Client: The target is a phosphatidylethanolamine-binding protein from Rhabditida: MTLAVRNLKNAPRFNLKGADPESTFSMVMIDPDNLSRKNPSVAEWLHWLVANIPASNVIEGINGGQHQMAYGSPAPGPRTDLHRYVILMWEHQGRRINVPKPSSRAKFNVRQFMEKHNLGDPIAGNFFLAQHE

The starting design is an 85-residue minibinder: MVVKDGLPGFEDKKGNFIPLPSLLKGLDEFSMELESDDEEFLDKLMENMKKYNKKPYEDEGYNVSIKRPSKNSKFIEITIIPKKQ

This is the structural model for those sequences.
């Protein structure tokens, strides 16, 4: 019953039109529904964390910046229903932040992350849904 | 981050809940490309995005385009543009 974890093998690509070319950005991709929406015991699951992305790299995808948690493709467990994969982006207006590499993907606290790094509200966000079957 | 009525979001500085699909501050356009080699997965993803990602942004006054550039494309693109009204 092992499903291939090839769904979204490549990280999502982004284009932020109207972004300040002198600015820097950070982003996370998280799953608040891990193990499931009903039992989110390891939420928020951190799939991707990129810090200090130059504006030029935001236009053609996120190849720049410091990948403090490498992209891990969605791999929702069987019979866990739909998972939300949430993307949040912040603008630092030219400031750089010091983001240590997390020791685990489990229980990433996005509110604490925002507070620790003096991030304001996200400049962009969205989510998508995926499930095992 | 918080969840209200099934939607992920956050509380702003005044304590108001802001759902994630409505986040697009100071940008002219936001686009996201999602890639898969699995056609069935892409079809389900497209269906879910039309249902859950398009309407919430449209309810907040954005134009939302969700498309697969061609039937053989491995990508789905969602593009969000603010309505200036």
């Amino acid at each position: 019953m092992t499903l291939a974890v090839r769904n979204l093998k490549n990280a999502p690509r982004f284009n932020l039109k109207g972004a300040d070319p002198e600015s820097t950005f950070s982003m996370v991709m998280i799953d608040p529904d891990n193990l499931s929406r009903k039992n989110p015991s390891v939420a928020e699951w951190l799939h991707w964390l990129v810090a200090n992305i130059p504006a030029s790299n935001v236009i053609e995808g996120i190849n720049g910046g410091q990948h403090q948690m490498a992209y891990g493709s969605p791999a929702p467990g069987p019979r866990t229903d739909l998972h939300r994969y949430v993307i949040l982006m912040w603008e630092h207006q030219g400031r750089r932040i010091n983001v240590p590499k997390p020791s685990s993907r489990a229980k990433f606290n996005v509110r604490q992350f925002m507070e620790k790094h003096n991030l304001g509200d996200p400049i962009a966000g969205n989510f998508f849904l995926a499930q095992h079957e | 981050m918080v969840v209200k009525d099934g939607l992920p979001g956050f509380e702003d500085k005044k304590g108001n809940f802001i759902p994630l699909p409505s986040l697009l501050k100071g940008l002219d356009e936001f686009s996201m490309e999602l890639e898969s080699d699995d056609e069935e997965f892409l079809d389900k993803l497209m269906e879910n995005m039309k249902k859950y990602n398009k309407k919430p942004y449209e309810d907040e006054g954005y134009n939302v385009s969700i498309k697969r550039p061609s039937k053989n494309s491995k990508f789905i693109e969602i593009t969000i543009i603010p309505k200036k009204q």

How do they meet?

Consultant: Binder residues 28 to 33 form a strand that pairs with the backbone of target R13, N15 and K17. Binder F30, M32 and L34 cover a hydrophobic surface including target F14, L16 and F128. A binder helix lies along target N126 to A130, while the binder's N-terminal region reaches target R84, V86 and P122. All structures and binding changes here are computed, not measured. Each step is compared with the reference, the best design so far.

Client: Describe how G6P+P8A+L24D+N53R binds compared with the start.

Consultant: It is predicted to bind about as well, so the reference stays. Binder P6 loses the backbone hydrogen bond to target R84, A8 leaves target R84, V86 and F127, and the pose shifts. Binder R53 still hydrogen-bonds to target N126 and rests against F127. The contacts don't explain why the losses cost so little.

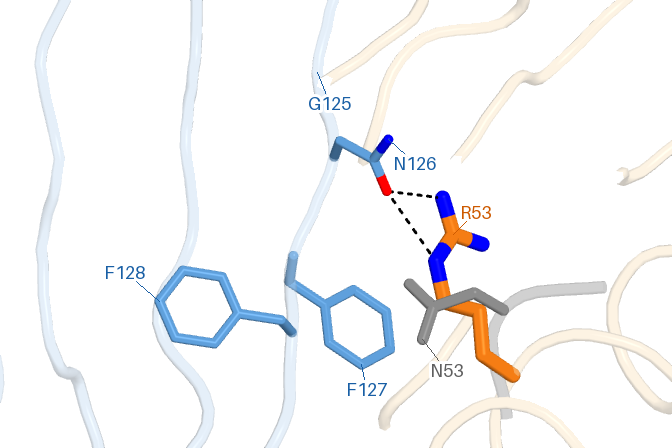
N53R beside target N126 and F127, with the old side chain gray, the new one orange and target residues blue. These views use one predicted model apiece and draw its polar contacts as dashes; the text follows the consensus of the predictions, so the two can differ.

Client: Would L27F+D28Q+S36A+N53L bind any differently?

Consultant: No, essentially no differently in the prediction. Binder Q28 loses its backbone pairing with target K17, and L53 trades hydrogen bonds for packing against target F127. Binder F27 stays against target L16 and I123, while A36 and D38 engage target N7. Gains may offset losses.

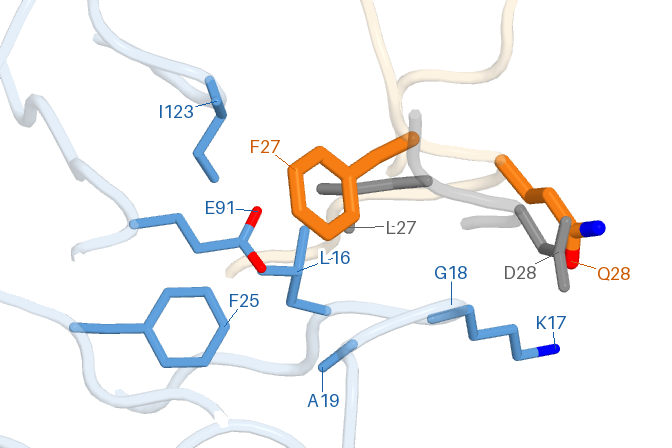
L27F+D28Q near target L16, K17 and I123.

Client: Is binding diminished or enhanced with F10L+L24I+L34V+D38Y?

Consultant: It is predicted to be greatly diminished, with no reliable bound arrangement. In the reference, binder F10 meets target P122 and binder L34 meets target P12 and F128, while the other two positions only graze the surface. Smaller side chains might leave gaps, but no single substitution can be blamed.

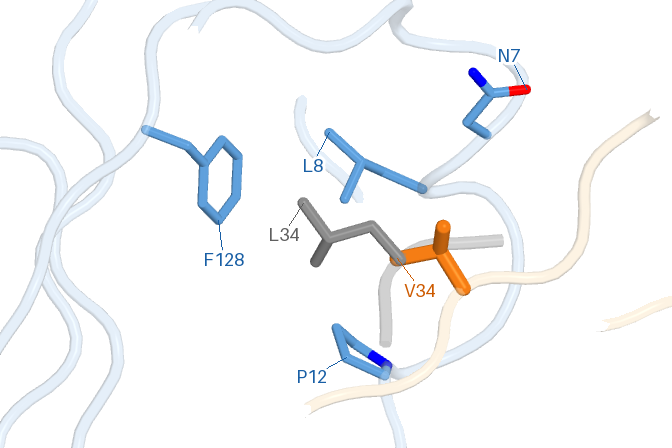
L34V near target L8, P12 and F128.

Client: Is M49L predicted to be the better binder?

Consultant: Yes, predicted better, and it becomes the reference. In the binder's helix, M49 has no consistent target contact, whereas L49 reaches target F128. Leucine's branched, less flexible side chain probably fits that aromatic ring better. Binder F10 also gains contact with target L88 and V110.

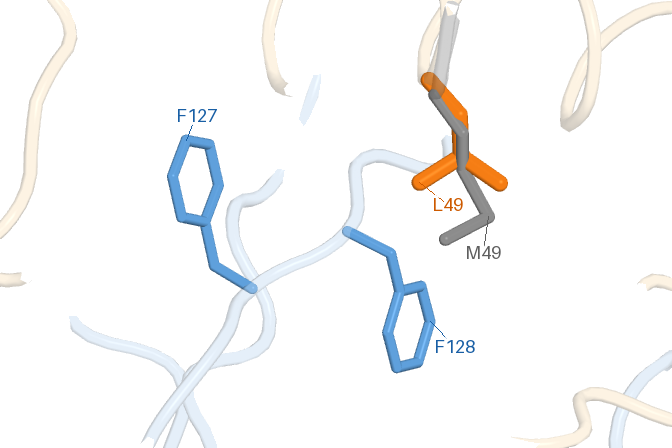
M49L beside target F127 and F128.

Client: Suppose someone swaps in P8Y+L20A+L23S+E33Q. Is that an upgrade?

Consultant: No, more of a wash in the model. Binder Y8 leaves target V86 and F127, and the smaller A20 and S23 give up packing around target L88 and P122. Binder Q33 keeps the backbone pairing with target R13, so the strand may be enough to hold things together.

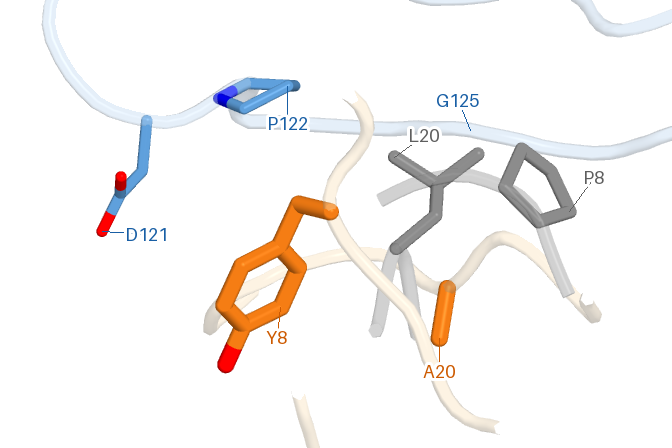
P8Y+L20A near target D121, P122 and G125, with the old binder laid onto the new pose.

Client: Can you tell me how binding shifts, if at all, with L24F+E29P+E35W+N53A?

Consultant: Predicted binding shifts sharply downward, and no dependable pose emerges. In the reference, binder L24 touches target A124, and binder E29, E35 and N53 hydrogen-bond to target K17, N10 and N126, respectively. Proline lacks the amide hydrogen used in strand pairing, and alanine's side chain cannot hydrogen-bond, but the effects cannot be separated here.

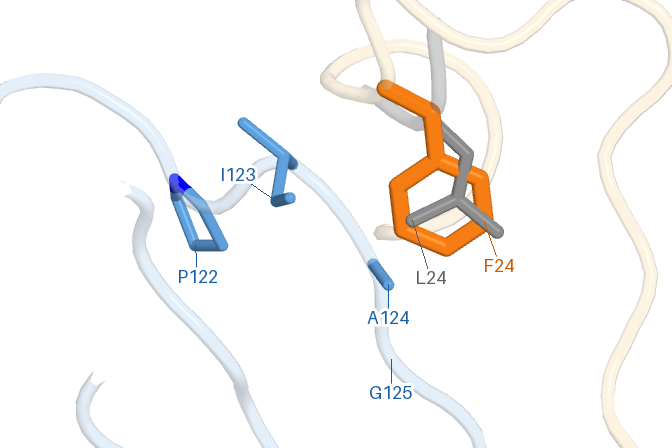
L24F beside target P122, I123 and A124.

Client: Describe how L27F alone compares.

Consultant: It is predicted to bind more weakly than the reference. This binder loop leucine sits against target A19, I123 and A124. Phenylalanine adds target L16, G18 and F25 but loses A124, and binder E40 approaches the like-charged target E133. The ring may nudge the binder unfavorably, a cost perhaps masked in step 2. Touching more residues need not mean fitting better.

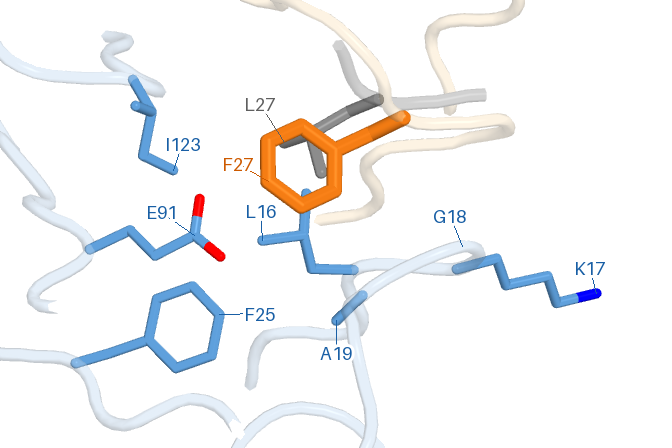
L27F among target L16, A19, F25 and I123.

Client: Would N53S bind any differently?

Consultant: Yes, more weakly, by prediction. From the binder's helix, N53 hydrogen-bonds to target N126 and the F127 backbone, and also packs against F127. The shorter serine only brushes that strand. Reach may matter, since arginine and leucine both pack against target F127 in the neutral combinations of steps 1 and 2.

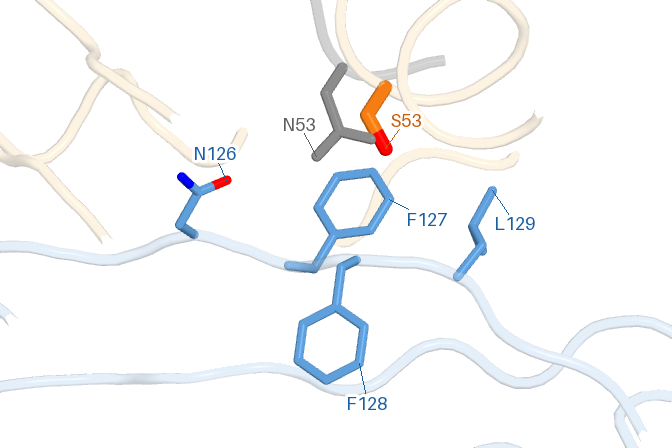
N53S beside target N126, F127 and L129.

Client: Is binding enhanced or diminished with L7D+L27I+Y52D+N53L?

Consultant: Diminished, the model says. Binder D7 loses target F127, I27 keeps only target I123, and L53 forfeits asparagine's hydrogen bonds. Binder D52 still meets target L129, but sets a charge against a hydrophobic side chain. Any of these could contribute.

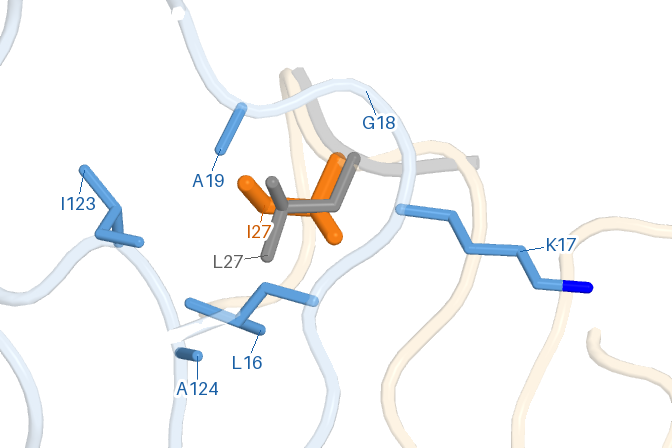
L27I near target A19, I123 and A124.

Client: Is E29L predicted to be the better binder?

Consultant: No, predicted far worse, with no trustworthy placement on the target. Binder E29 pairs with the backbone of target K17, lies against it and forms a salt bridge to it. Leucine could keep the backbone bond but cannot pair charges, which suggests that the salt bridge helps position the strand.

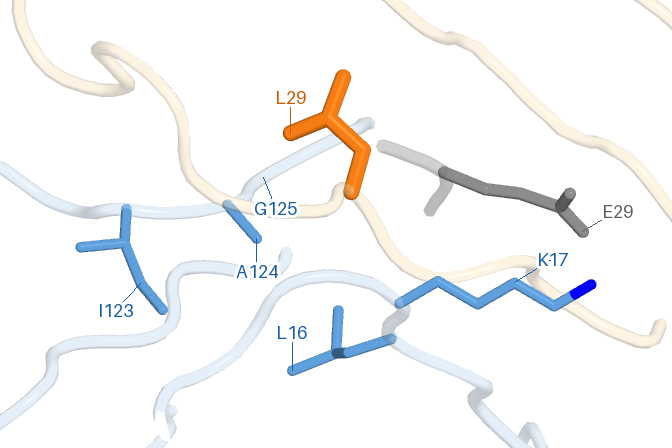
E29L near target L16 and K17, with the variant laid onto the earlier design's pose.

Client: Suppose someone swaps in G6L+F10Y+L20F+L23F. An upgrade?

Consultant: No, a predicted wash. Binder L6 makes no lasting contact, and Y10 leaves the patch around target L88, V110 and P122. Binder F20 moves to target F127, F23 meets target P122 and I123, and L24 gains a backbone bond to target I123. This region seems able to trade one set of contacts for another.

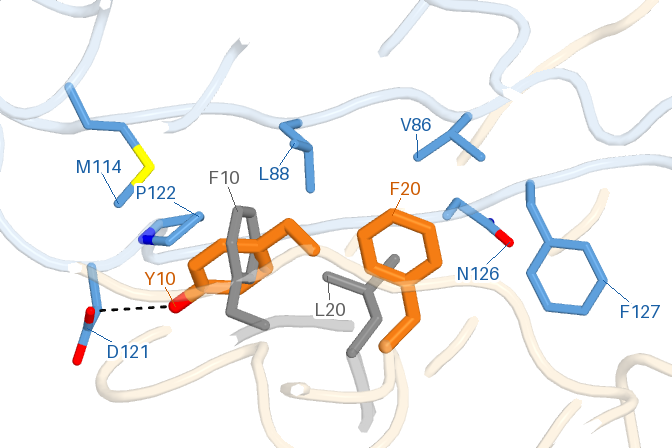
F10Y+L20F near target L88, P122 and F127.

Client: How does binding shift, if at all, with F30W?

Consultant: It doesn't shift appreciably in the prediction. On the binder's pairing strand, tryptophan keeps target L16 and A124 and exchanges F14 for G125 and N126. The site apparently accepts either aromatic ring, without rewarding the extra bulk.

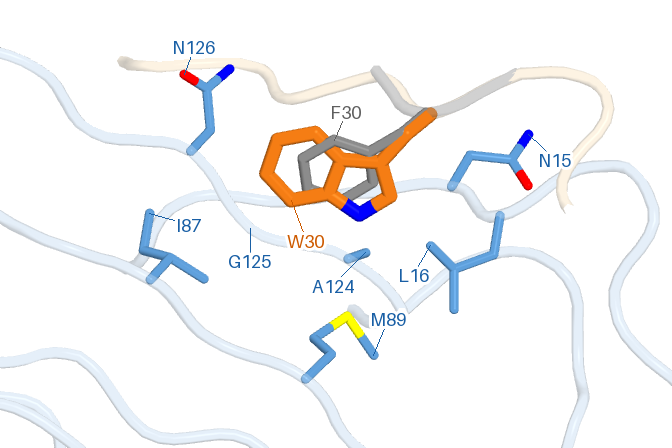
F30W among target L16, A124, G125 and N126.

Client: Describe how I80K compares.

Consultant: It is expected to bind more weakly than the reference. Binder I80, on a C-terminal strand, grazes target N126. Lysine gains a hydrogen bond to the target G125 backbone, but binder L24 and N53 lose packing against target A124 and F127, respectively. The new bond may not repay those losses and the cost of partly burying a charge.

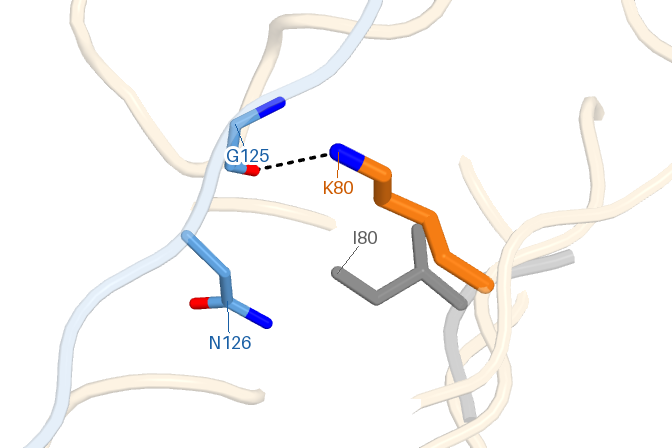
I80K beside target G125 and N126.

Client: Would V3I+D59E+N72D+I78V bind any differently?

Consultant: Yes, far more strongly in the prediction, and it becomes the reference. Binder I3 keeps target R84 but loses P32. Binder positions 59 and 72 remain without stable contacts, and 78 still only skims target N126. Elsewhere, binder M1 gains target I30 and P32, and binder P8 regains target R84, while other contacts disappear. This doesn't explain so large a gain, and no substitution can be credited alone.

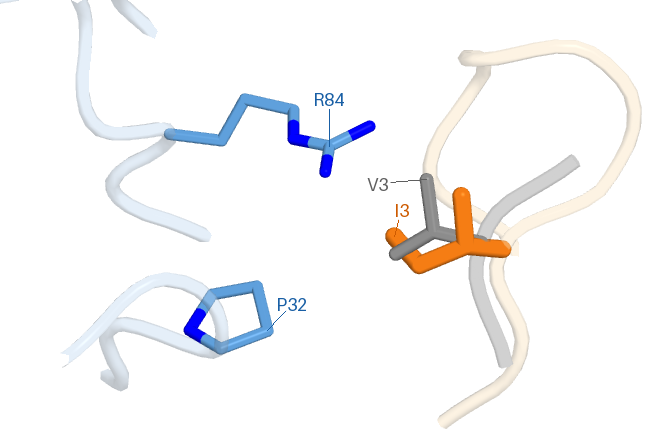
V3I beside target P32 and R84.

Client: Is binding diminished or enhanced with L20I+S22K+K44E+N53Q?

Consultant: Modelled binding is diminished. Binder I20 keeps most of leucine's contacts, and binder E44 gains a salt bridge to target R6. However, binder K22 and L24 lose backbone bonds to target G125 and I123, and Q53 loses the bond to the target F127 backbone. Those losses plausibly outweigh the new charge pair.

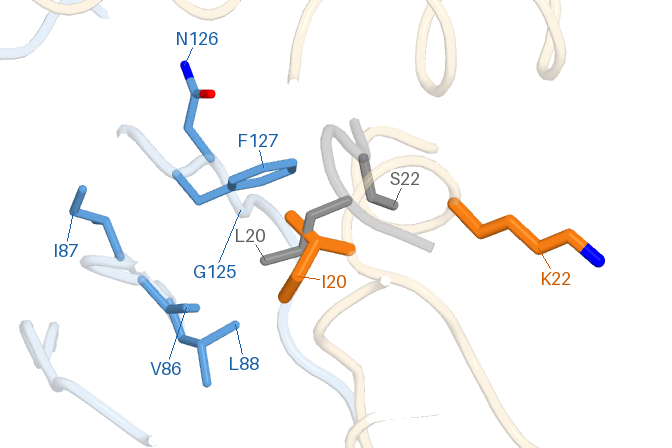
L20I+S22K near target V86, G125 and F127.

Client: Is L24I predicted to be the better binder?

Consultant: No, predicted worse. Binder L24 lies against target I123 and pairs with its backbone, whereas isoleucine hardly reaches it. Branching close to the backbone may disturb this loop. That may depend on context, since L24D is tolerated within step 1, where the reference lacks this pairing.

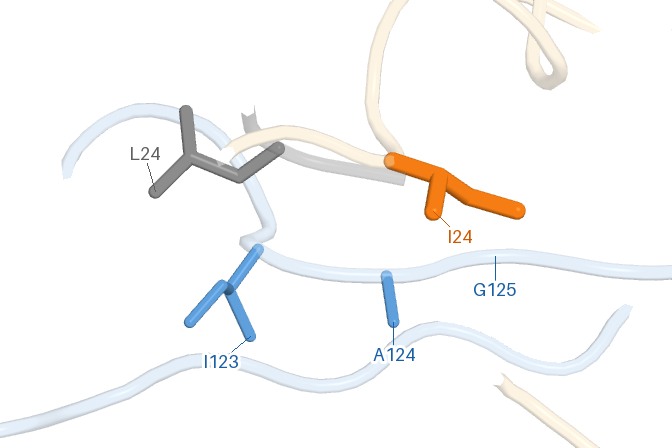
L24I beside target I123, A124 and G125.

Client: Which design is best overall?

Consultant: The one carrying V3I+M49L+D59E+N72D+I78V, which has a confidently modelled interface and is predicted to bind far better than the start: MVIKDGLPGFEDKKGNFIPLPSLLKGLDEFSMELESDDEEFLDKLMENLKKYNKKPYEEEGYNVSIKRPSKDSKFIEVTIIPKKQ

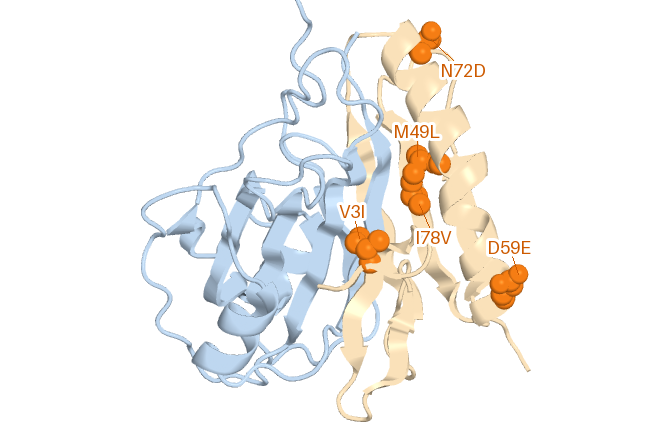
The final complex, with the target pale blue, the binder pale orange and side chains that differ from the start as orange spheres.

Client: What does this target want from a binder?

Consultant: The predictions favor a strand paired along target R13 to K17, with glutamate at binder position 29 facing target K17. They favor hydrophobic cover over target F14, L16 and F128, supplied in the binder by an aromatic residue at 30, M32, L34 and leucine at 49. Leucine also suits binder positions 24 and 27 beside target I123, and asparagine at 53 reaches target N126 and F127. Binder positions 6, 8, 20 and 23 appear more forgiving, at least in combination.

They disfavor replacing binder E29 with leucine, shortening N53 to serine, and placing isoleucine at 24, phenylalanine at 27 or lysine at 80. Any new contact has to be weighed against the backbone pairing and packing it displaces.